# Designing a minibinder against an Enterobacterales lysozyme

A tyrosine set among leucines on a helix marks this site on the target, a lysozyme from Enterobacterales. The binder has 82 residues and three helices. Every structure and outcome here is computed, with no lab measurement.

Target: MTEAIQKEYTKKECDVLLDKTLYKYTIVLNNLPVMPVSTTVGFLDFAYNAGINAANNSTVKKRLAEGNYVQASKAVLQWRYVSQKKPDYSKGRWEHRNGKYYYDCSQYHQGKPNKLCYGLYTRRLMESELLAGTMTNKEEIQSYIHRFGK

Starting binder: MEEFLKFLKALGFKNEEELEDEIFDLLDFLELSQKMQKLKKEGGSDAEKEYEKHKKEQEKVKEKMKKKKKEKIEEKEKKKKQ

The two are predicted to dock like this:
């Protein structure tokens, strides 16, 4: 394959990926009002991380559709659990429900968080802050996202 | 925070500079989609006119995004050959 042909495939592949990504996130925002920029960013991050189907059916989206950004910001914090068939009590407390054990990734055990899943909780905190709509300026949002990259 | 950067990379952004510049084009595109959806539900000749206005604006944003991505691919190909 010539170098010119390879460059054309790369450009076409980028255009296709962009079109798919734009369509996917257009659907995620279906039936929501126009929202503050930070609220939109927070919900998009949640949809990416938790999955689009989960986000579309979530209490988070229901609160956004009502225009209740504070309640949406609280609702996203409910997505801080991981589950497995058996608990590991060396890591802390587990809640048994419907045949599975759920671990709250926000908890500290023996003064330390579970490093394997605490990042899920901090991600929900970031999404919660964004969802609340308190950052209305693009520069504020960029600074906030940048701090999370460090 | 690595997870949020992975999300943005899945949207086609490769670094923090791209993040700061291109995420707002995405947000502009999506806001126009929401406005168009609302207008489509409202209906009527006034809503149809406003819908077409937003559609034209949205295509400009999409073309801007495509142009930026092509420029960055070309820059990477140029550096790789050095």
């Amino acid at each position: 394959m010539t170098e010119a042909i390879q460059k054309e495939y790369t450009k076409k592949e980028c255009d296709v990926l962009l079109d798919k990504t734009l369509y996917k996130y257009t659907i995620v925002l279906n039936n929501l009002p126009v929202m503050p920029v930070s609220t939109t960013v927070g919900f998009l991050d949640f949809a990416y991380n938790a999955g689009i189907n989960a986000a579309n059916n979530s209490t988070v989206k229901k609160r956004l559709a009502e225009g209740n950004y504070v309640q949406a910001s609280k609702a996203v914090l409910q997505w801080r659990y991981v589950s497995q068939k058996k608990p590991d009590y060396s890591k802390g407390r587990w809640e048994h429900r419907n045949g599975k054990y759920y671990y709250d990734c926000s908890q500290y055990h023996q003064g330390k968080p579970n490093k394997l899943c605490y990042g899920l909780y901090t991600r929900r905190l970031m999404e919660s802050e964004l969802l609340a709509g308190t950052m209305t300026n693009k520069e504020e949002i960029q600074s906030y996202i940048h701090r999370f990259g460090k | 925070m690595e997870e949020f950067l992975k999300f943005l990379k899945a949207l086609g952004f490769k670094n923090e500079e791209e993040l700061e510049d291109e995420i707002f084009d995405l947000l502009d595109f999506l806001e126009l989609s929401q406005k168009m959806q609302k207008l489509k539900k409202e209906g009527g000749s006034d809503a149809e006119k406003e819908y077409e206005k937003h559609k034209k604006e949205q295509e400009k944003v999409k073309e801007k995004m495509k142009k930026k991505k092509k420029e960055k691919i070309e820059e990477k190909e140029k550096k790789k050959k050095q």

Each candidate modifies the running best, initially the starting binder. Changed residues are always the binder's, and the partners they touch are the target's.

## M1F+F24L+Q37E

Problem: Terminal M1 touches F148 and G149. On helix 2, F24 contacts V37, K138, I141 and Q142, while Q37 hydrogen-bonds to N30 and N31's backbone. What is the predicted binding outcome of M1F+F24L+Q37E?

Solution: A reduction, with no reliable pose. Leucine may underfill F24's space, but no change is tested alone.

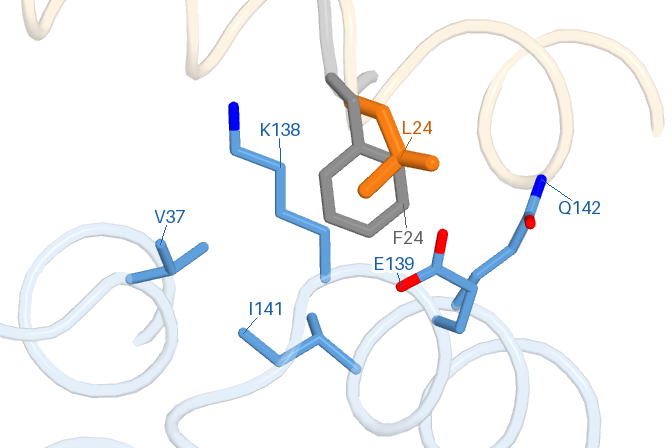
F24L near target V37, K138, I141 and Q142, with the old side chain gray, the new orange and target residues blue. In every panel, a dashed line is a polar contact in that particular model; the discussion ignores those that don't recur across predictions.

## F24E+D28K+L30V

Problem: On helix 2, F24 lies against V37 and I141, D28 grazes K138, and L30 meets Y25, T26, L29 and L44. Would F24E+D28K+L30V make the modelled complex more or less stable?

Solution: Less stable, and its arrangement is uncertain. Putting charge against hydrophobic residues and shortening L30 are both plausible costs.

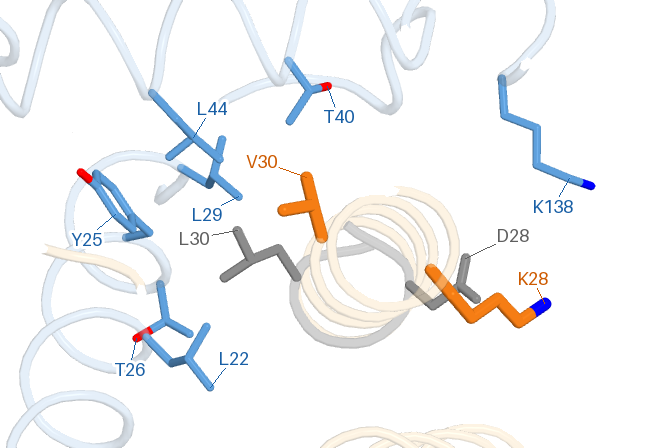
L30V and D28K with target Y25, L29, L44 and K138.

## F7M+E20R

Problem: F7 in helix 1 contacts L44, D45 and Y48; E20 in helix 2 touches Q142. Is F7M+E20R predicted to bind better or worse than the running best?

Solution: Worse. Without a dependable pose, neither the lost ring nor the reversed charge can be singled out.

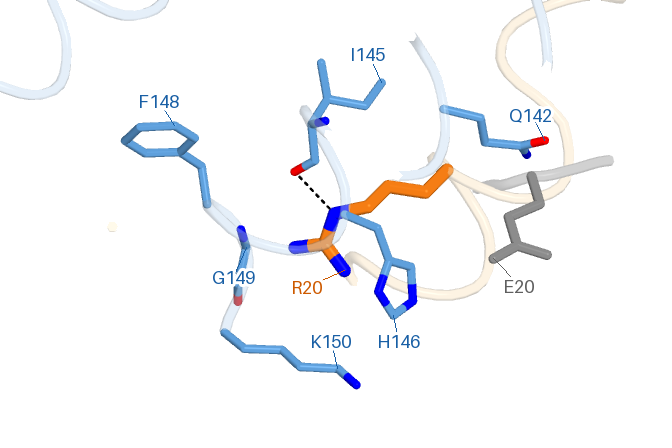
E20R near target Q142, I145 and H146.

## F7Y+L26G

Problem: F7 rests on L44, D45 and Y48, while L26 in helix 2 brushes L22. What binding outcome is expected from F7Y+L26G?

Solution: A reduction, with no convincing placement. Flexible glycine may weaken the helix, though tyrosine's hydroxyl could also matter.

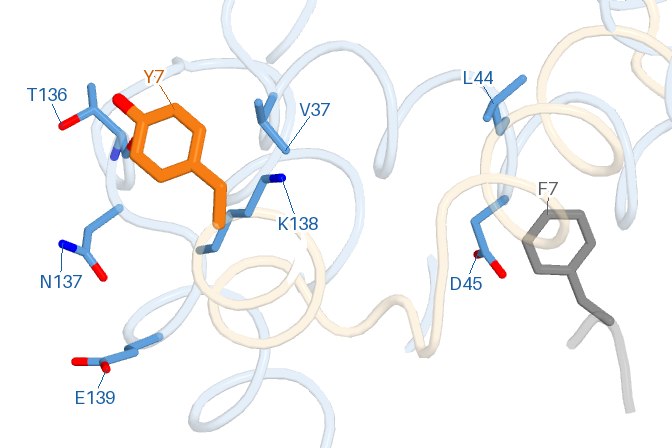
F7Y overlaid on the earlier pose, near target L44 and D45.

## K62F+I73H

Problem: On helix 3, K62 forms a salt bridge with D19 and touches L22; I73 contacts T10 and C14. Does K62F+I73H raise or lower predicted stability?

Solution: It lowers it, leaving the pose unresolved. Phenylalanine cannot keep the salt bridge, and histidine makes a hydrophobic contact more polar; either may contribute.

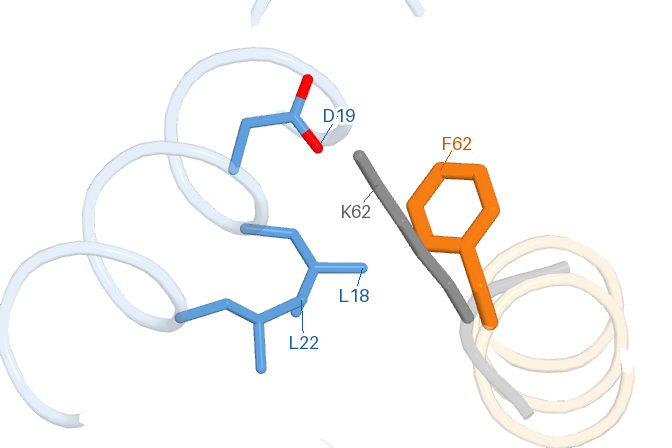
K62F overlaid on the earlier pose, near target L18, D19 and L22.

## K70H

Problem: K70 in helix 3 lies against K11. Is K70H expected to bind better or worse?

Solution: Far better, and it becomes the running best. H70 keeps that contact and hydrogen-bonds to D15, while binder K80 gains a salt bridge with target E8. Mostly neutral histidine probably also eases repulsion from K11.

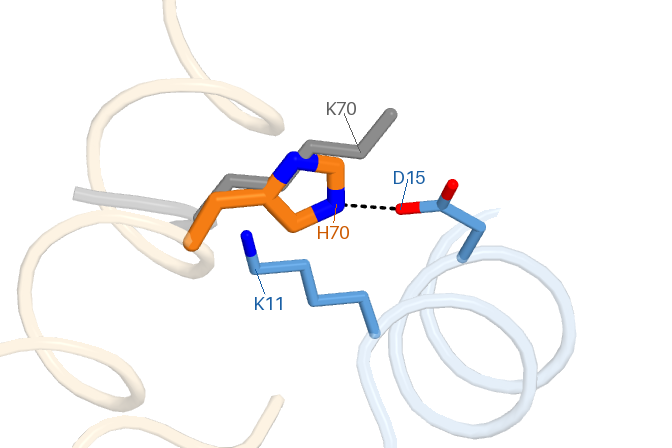
K70H with target K11 and D15.

## L27I+H70S

Problem: L27 in helix 2 touches T40 and V41; H70 engages K11 and D15. What does L27I+H70S do to predicted binding?

Solution: It reduces it sharply. The pose moves, I27 adds V37, and S70 only grazes K11. Losing the D15 bond is a likely cost, though isoleucine may share responsibility.

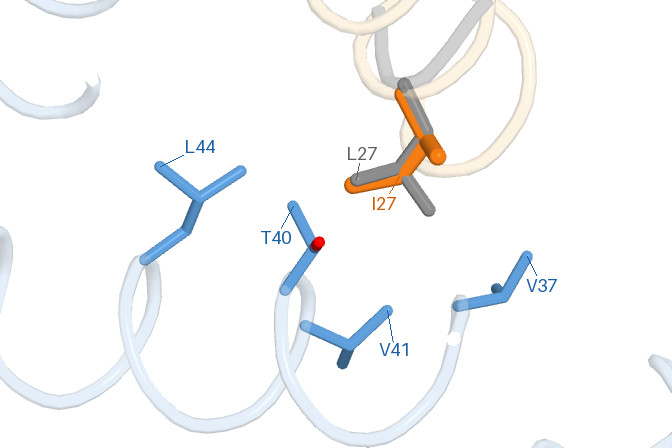
L27I with target V37, T40 and V41.

## Q34I

Problem: Q34 in helix 2 touches L29 and V34 and hydrogen-bonds to the backbone of L32 and P33. With Q34I, is the modelled complex more or less stable?

Solution: Less stable. I34 contacts L29, P33 and V34, but its side chain cannot hydrogen-bond. This target loop appears to need a polar partner for its exposed backbone.

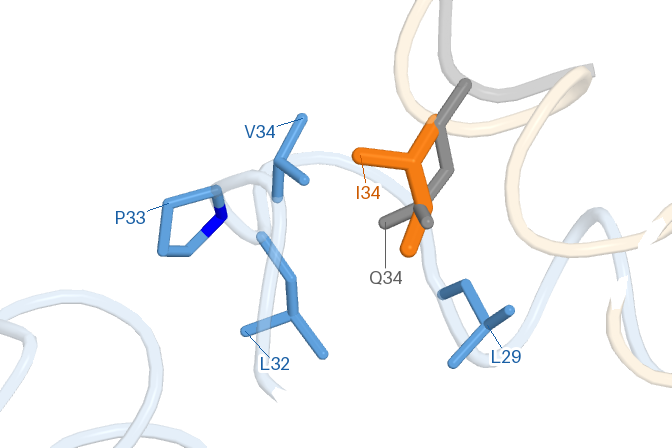
Q34I with target L29, L32, P33 and V34.

## F7M+K14L+H70I

Problem: F7 now contacts Y25 and Y48, loop residue K14 has no consistent partner, and H70 engages K11 and D15. Should F7M+K14L+H70I bind better or worse, by prediction?

Solution: Far worse. In a shifted pose, M7 skims Y81, V82 and L120, L14 stays unpartnered, and I70 touches K11 and C14. The D15 bond is again missing, a suggestive but unisolated loss.

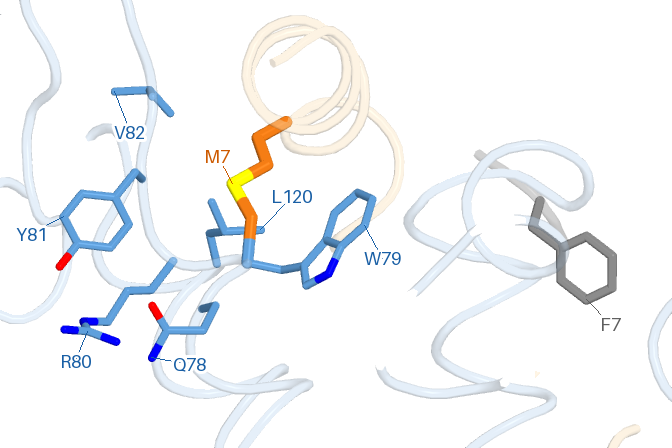
F7M near target Y81, V82 and L120, with the old binder overlaid on the new pose.

## F24Y

Problem: F24 currently meets K138, I141 and Q142. What is the predicted binding outcome of F24Y?

Solution: No meaningful shift. Y24 touches K138 and hydrogen-bonds to its backbone, perhaps offsetting the lost I141 and Q142 contacts. F24 stays.

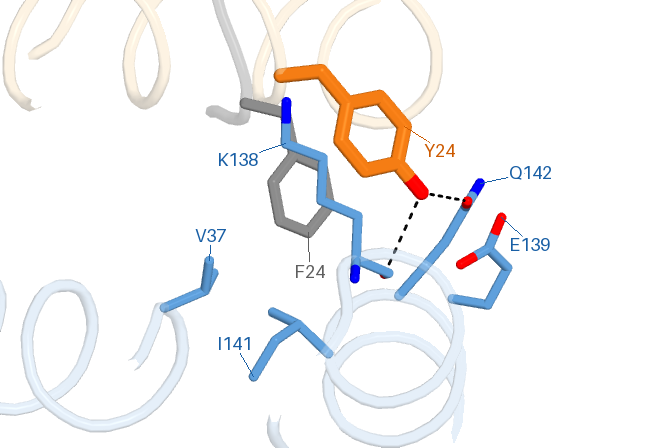
F24Y with target K138, I141 and Q142.

## L11F+F24L+E31G

Problem: L11 in helix 1 grazes T21. On helix 2, F24 meets K138, I141 and Q142, and E31 touches V34. Would L11F+F24L+E31G make the computed complex more or less stable?

Solution: Much less stable, with no trustworthy pose. Ring loss at 24 and a helical glycine are suspects, but the changes cannot be separated.

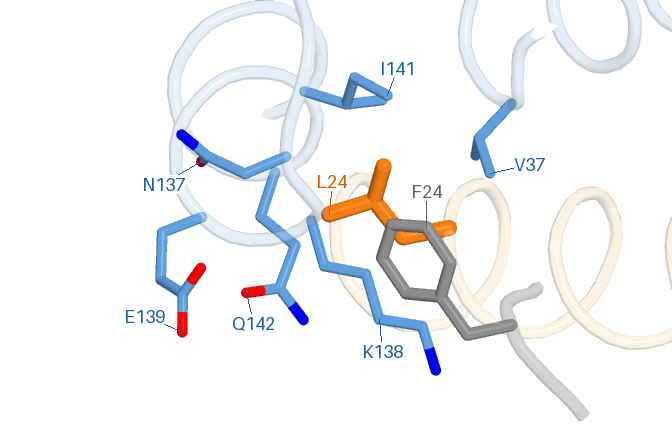
F24L overlaid on the earlier pose, near target K138, I141 and Q142.

## E3N

Problem: E3 in helix 1 forms a salt bridge with R123. Is E3N predicted to bind better or worse?

Solution: Neither; it is about the same and is not kept. The pose shifts and N3 only brushes Y48, suggesting the bridge is dispensable.

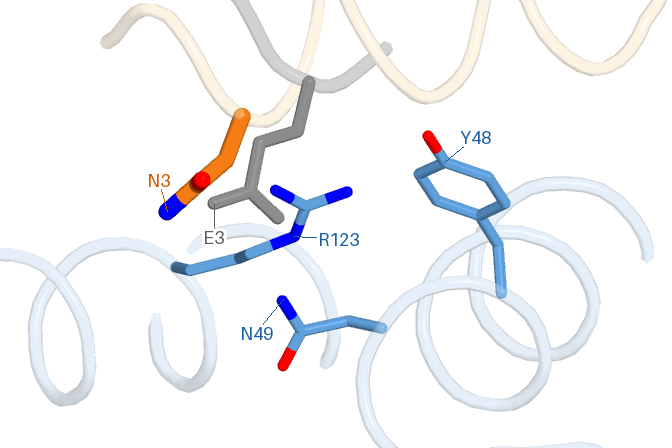
E3N with target Y48 and R123.

## K14R

Problem: K14, in its loop, lacks a steady partner. What binding outcome is expected from K14R?

Solution: No real shift. R14 keeps the charge and also finds no lasting contact, which probably explains the tie. K14 stays.

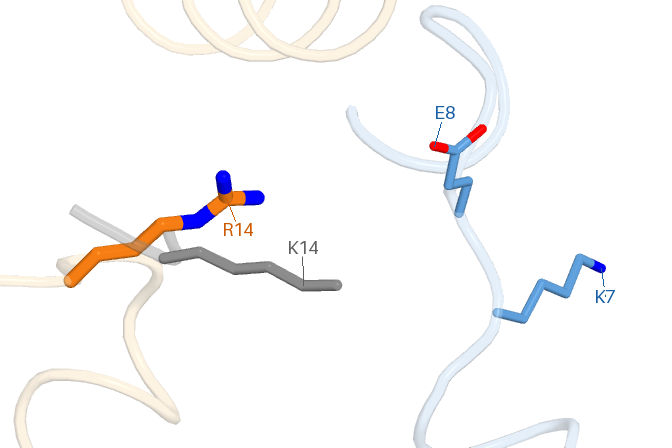
K14R with target K7 and E8.

## M1L+E3I+L27M

Problem: M1 contacts M126, F148 and G149, E3 pairs with R123, and L27 touches T40 and V41. Does M1L+E3I+L27M raise or lower predicted stability?

Solution: It leaves it about equal and is set aside. The pose moves: L1 grazes N137 and E140, I3 grazes T136, and M27 adds V37. The binder's N-terminal contacts seem replaceable.

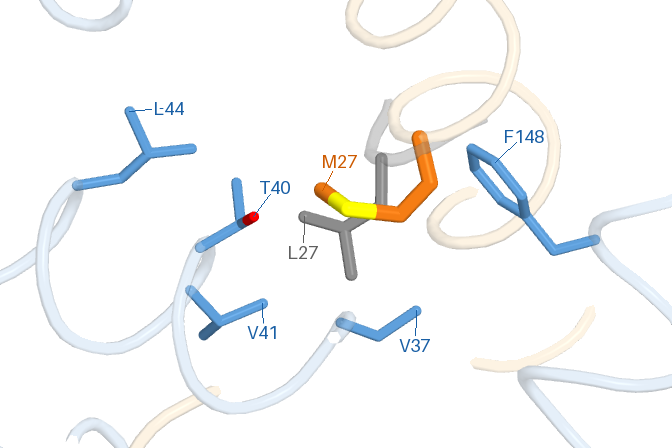
L27M with target V37, T40 and V41.

## F7M+K69T

Problem: F7 contacts Y25 and Y48; K69 in helix 3 touches L18. Is F7M+K69T expected to bind better or worse?

Solution: Far better, making it the running best. In a new pose, M7 meets L17, T69 meets C14, and binder M1 reaches target Y25, V41 and Y144. Compact threonine may permit this fit. F7M also appears in poorer candidates, but neither change is isolated.

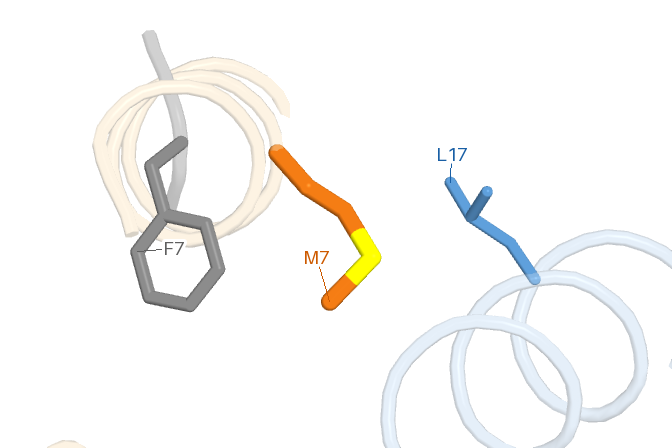
F7M near target L17, with the old binder overlaid on the new pose.

## M7F+L19R+I23M

Problem: M7 touches L17. On helix 2, L19 contacts I145, and I23 contacts I141 and I145. What does M7F+L19R+I23M do to predicted binding?

Solution: It improves it, and all three changes are kept. The restored F7 spans Y9, C14 and L17, M23 adds V41 and Y144, and R19 only skims I145 and G149. Fuller hydrophobic packing is the likely shared benefit.

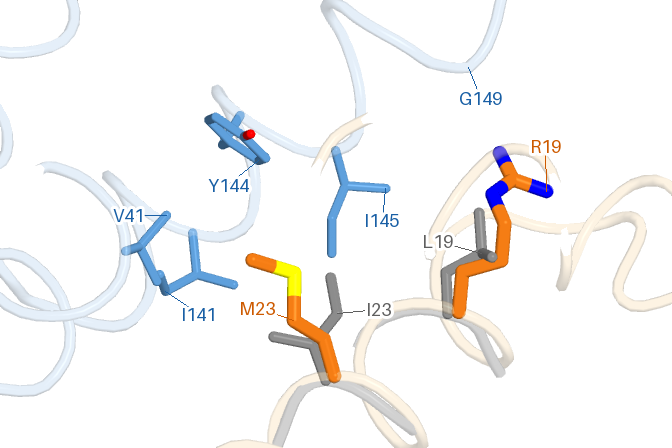
I23M and L19R with target V41, I141, Y144, I145 and G149.

## L30A+E31N+T69S

Problem: L30 contacts Y25 and L29, E31 touches V34, and T69 touches C14. With L30A+E31N+T69S, is the modelled complex more or less stable?

Solution: Much less stable. The pose shifts, A30 meets Y25 and L44, N31 meets T40, and S69 hardly reaches C14. Smaller side chains plausibly loosen the fit, despite new polar contacts elsewhere.

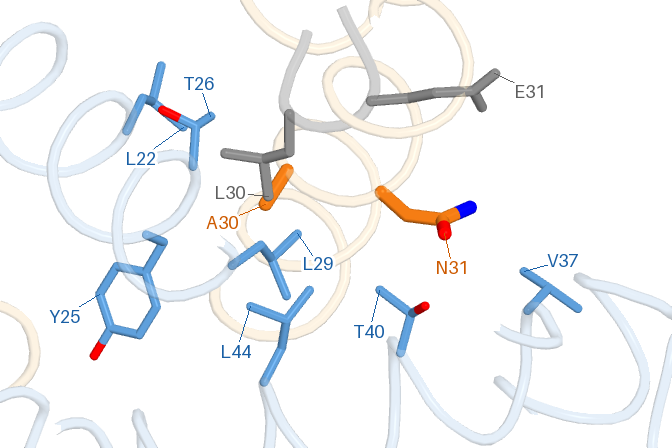
L30A and E31N with target Y25, L29, T40 and L44.

## The resulting design

The best design carries L19R+I23M+K69T+K70H. It has a confidently modelled interface and is predicted to bind far better than the start.

Final binder: MEEFLKFLKALGFKNEEEREDEMFDLLDFLELSQKMQKLKKEGGSDAEKEYEKHKKEQEKVKEKMKKKTHEKIEEKEKKKKQ

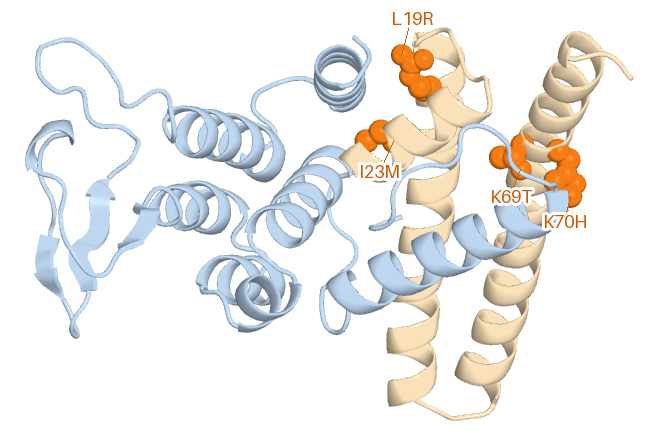
The final complex, with the target pale blue, the binder pale orange and side chains that differ from the start as orange spheres.

## What this target wants

The predictions favor substantial hydrophobic side chains at the centre: binder M1, M23, L27 and L30 cover target Y25, L29, V41 and Y144, while binder F7 covers target Y9, C14 and L17. At binder position 24, phenylalanine and tyrosine fare alike.

Around that centre, they favor matched polar groups. The clearest cases are binder H70 bonding to target D15 and binder Q34 bonding to the target's loop backbone. Binder K62 pairs with target D19, and binder T69 fits against target C14, though neither is tested alone.

They disfavor a purely hydrophobic side chain at binder position 34. With less certainty, since the changes come in groups, they also argue against replacing H70, shrinking L30, removing the ring at 24 or putting glycine in the binder's second helix.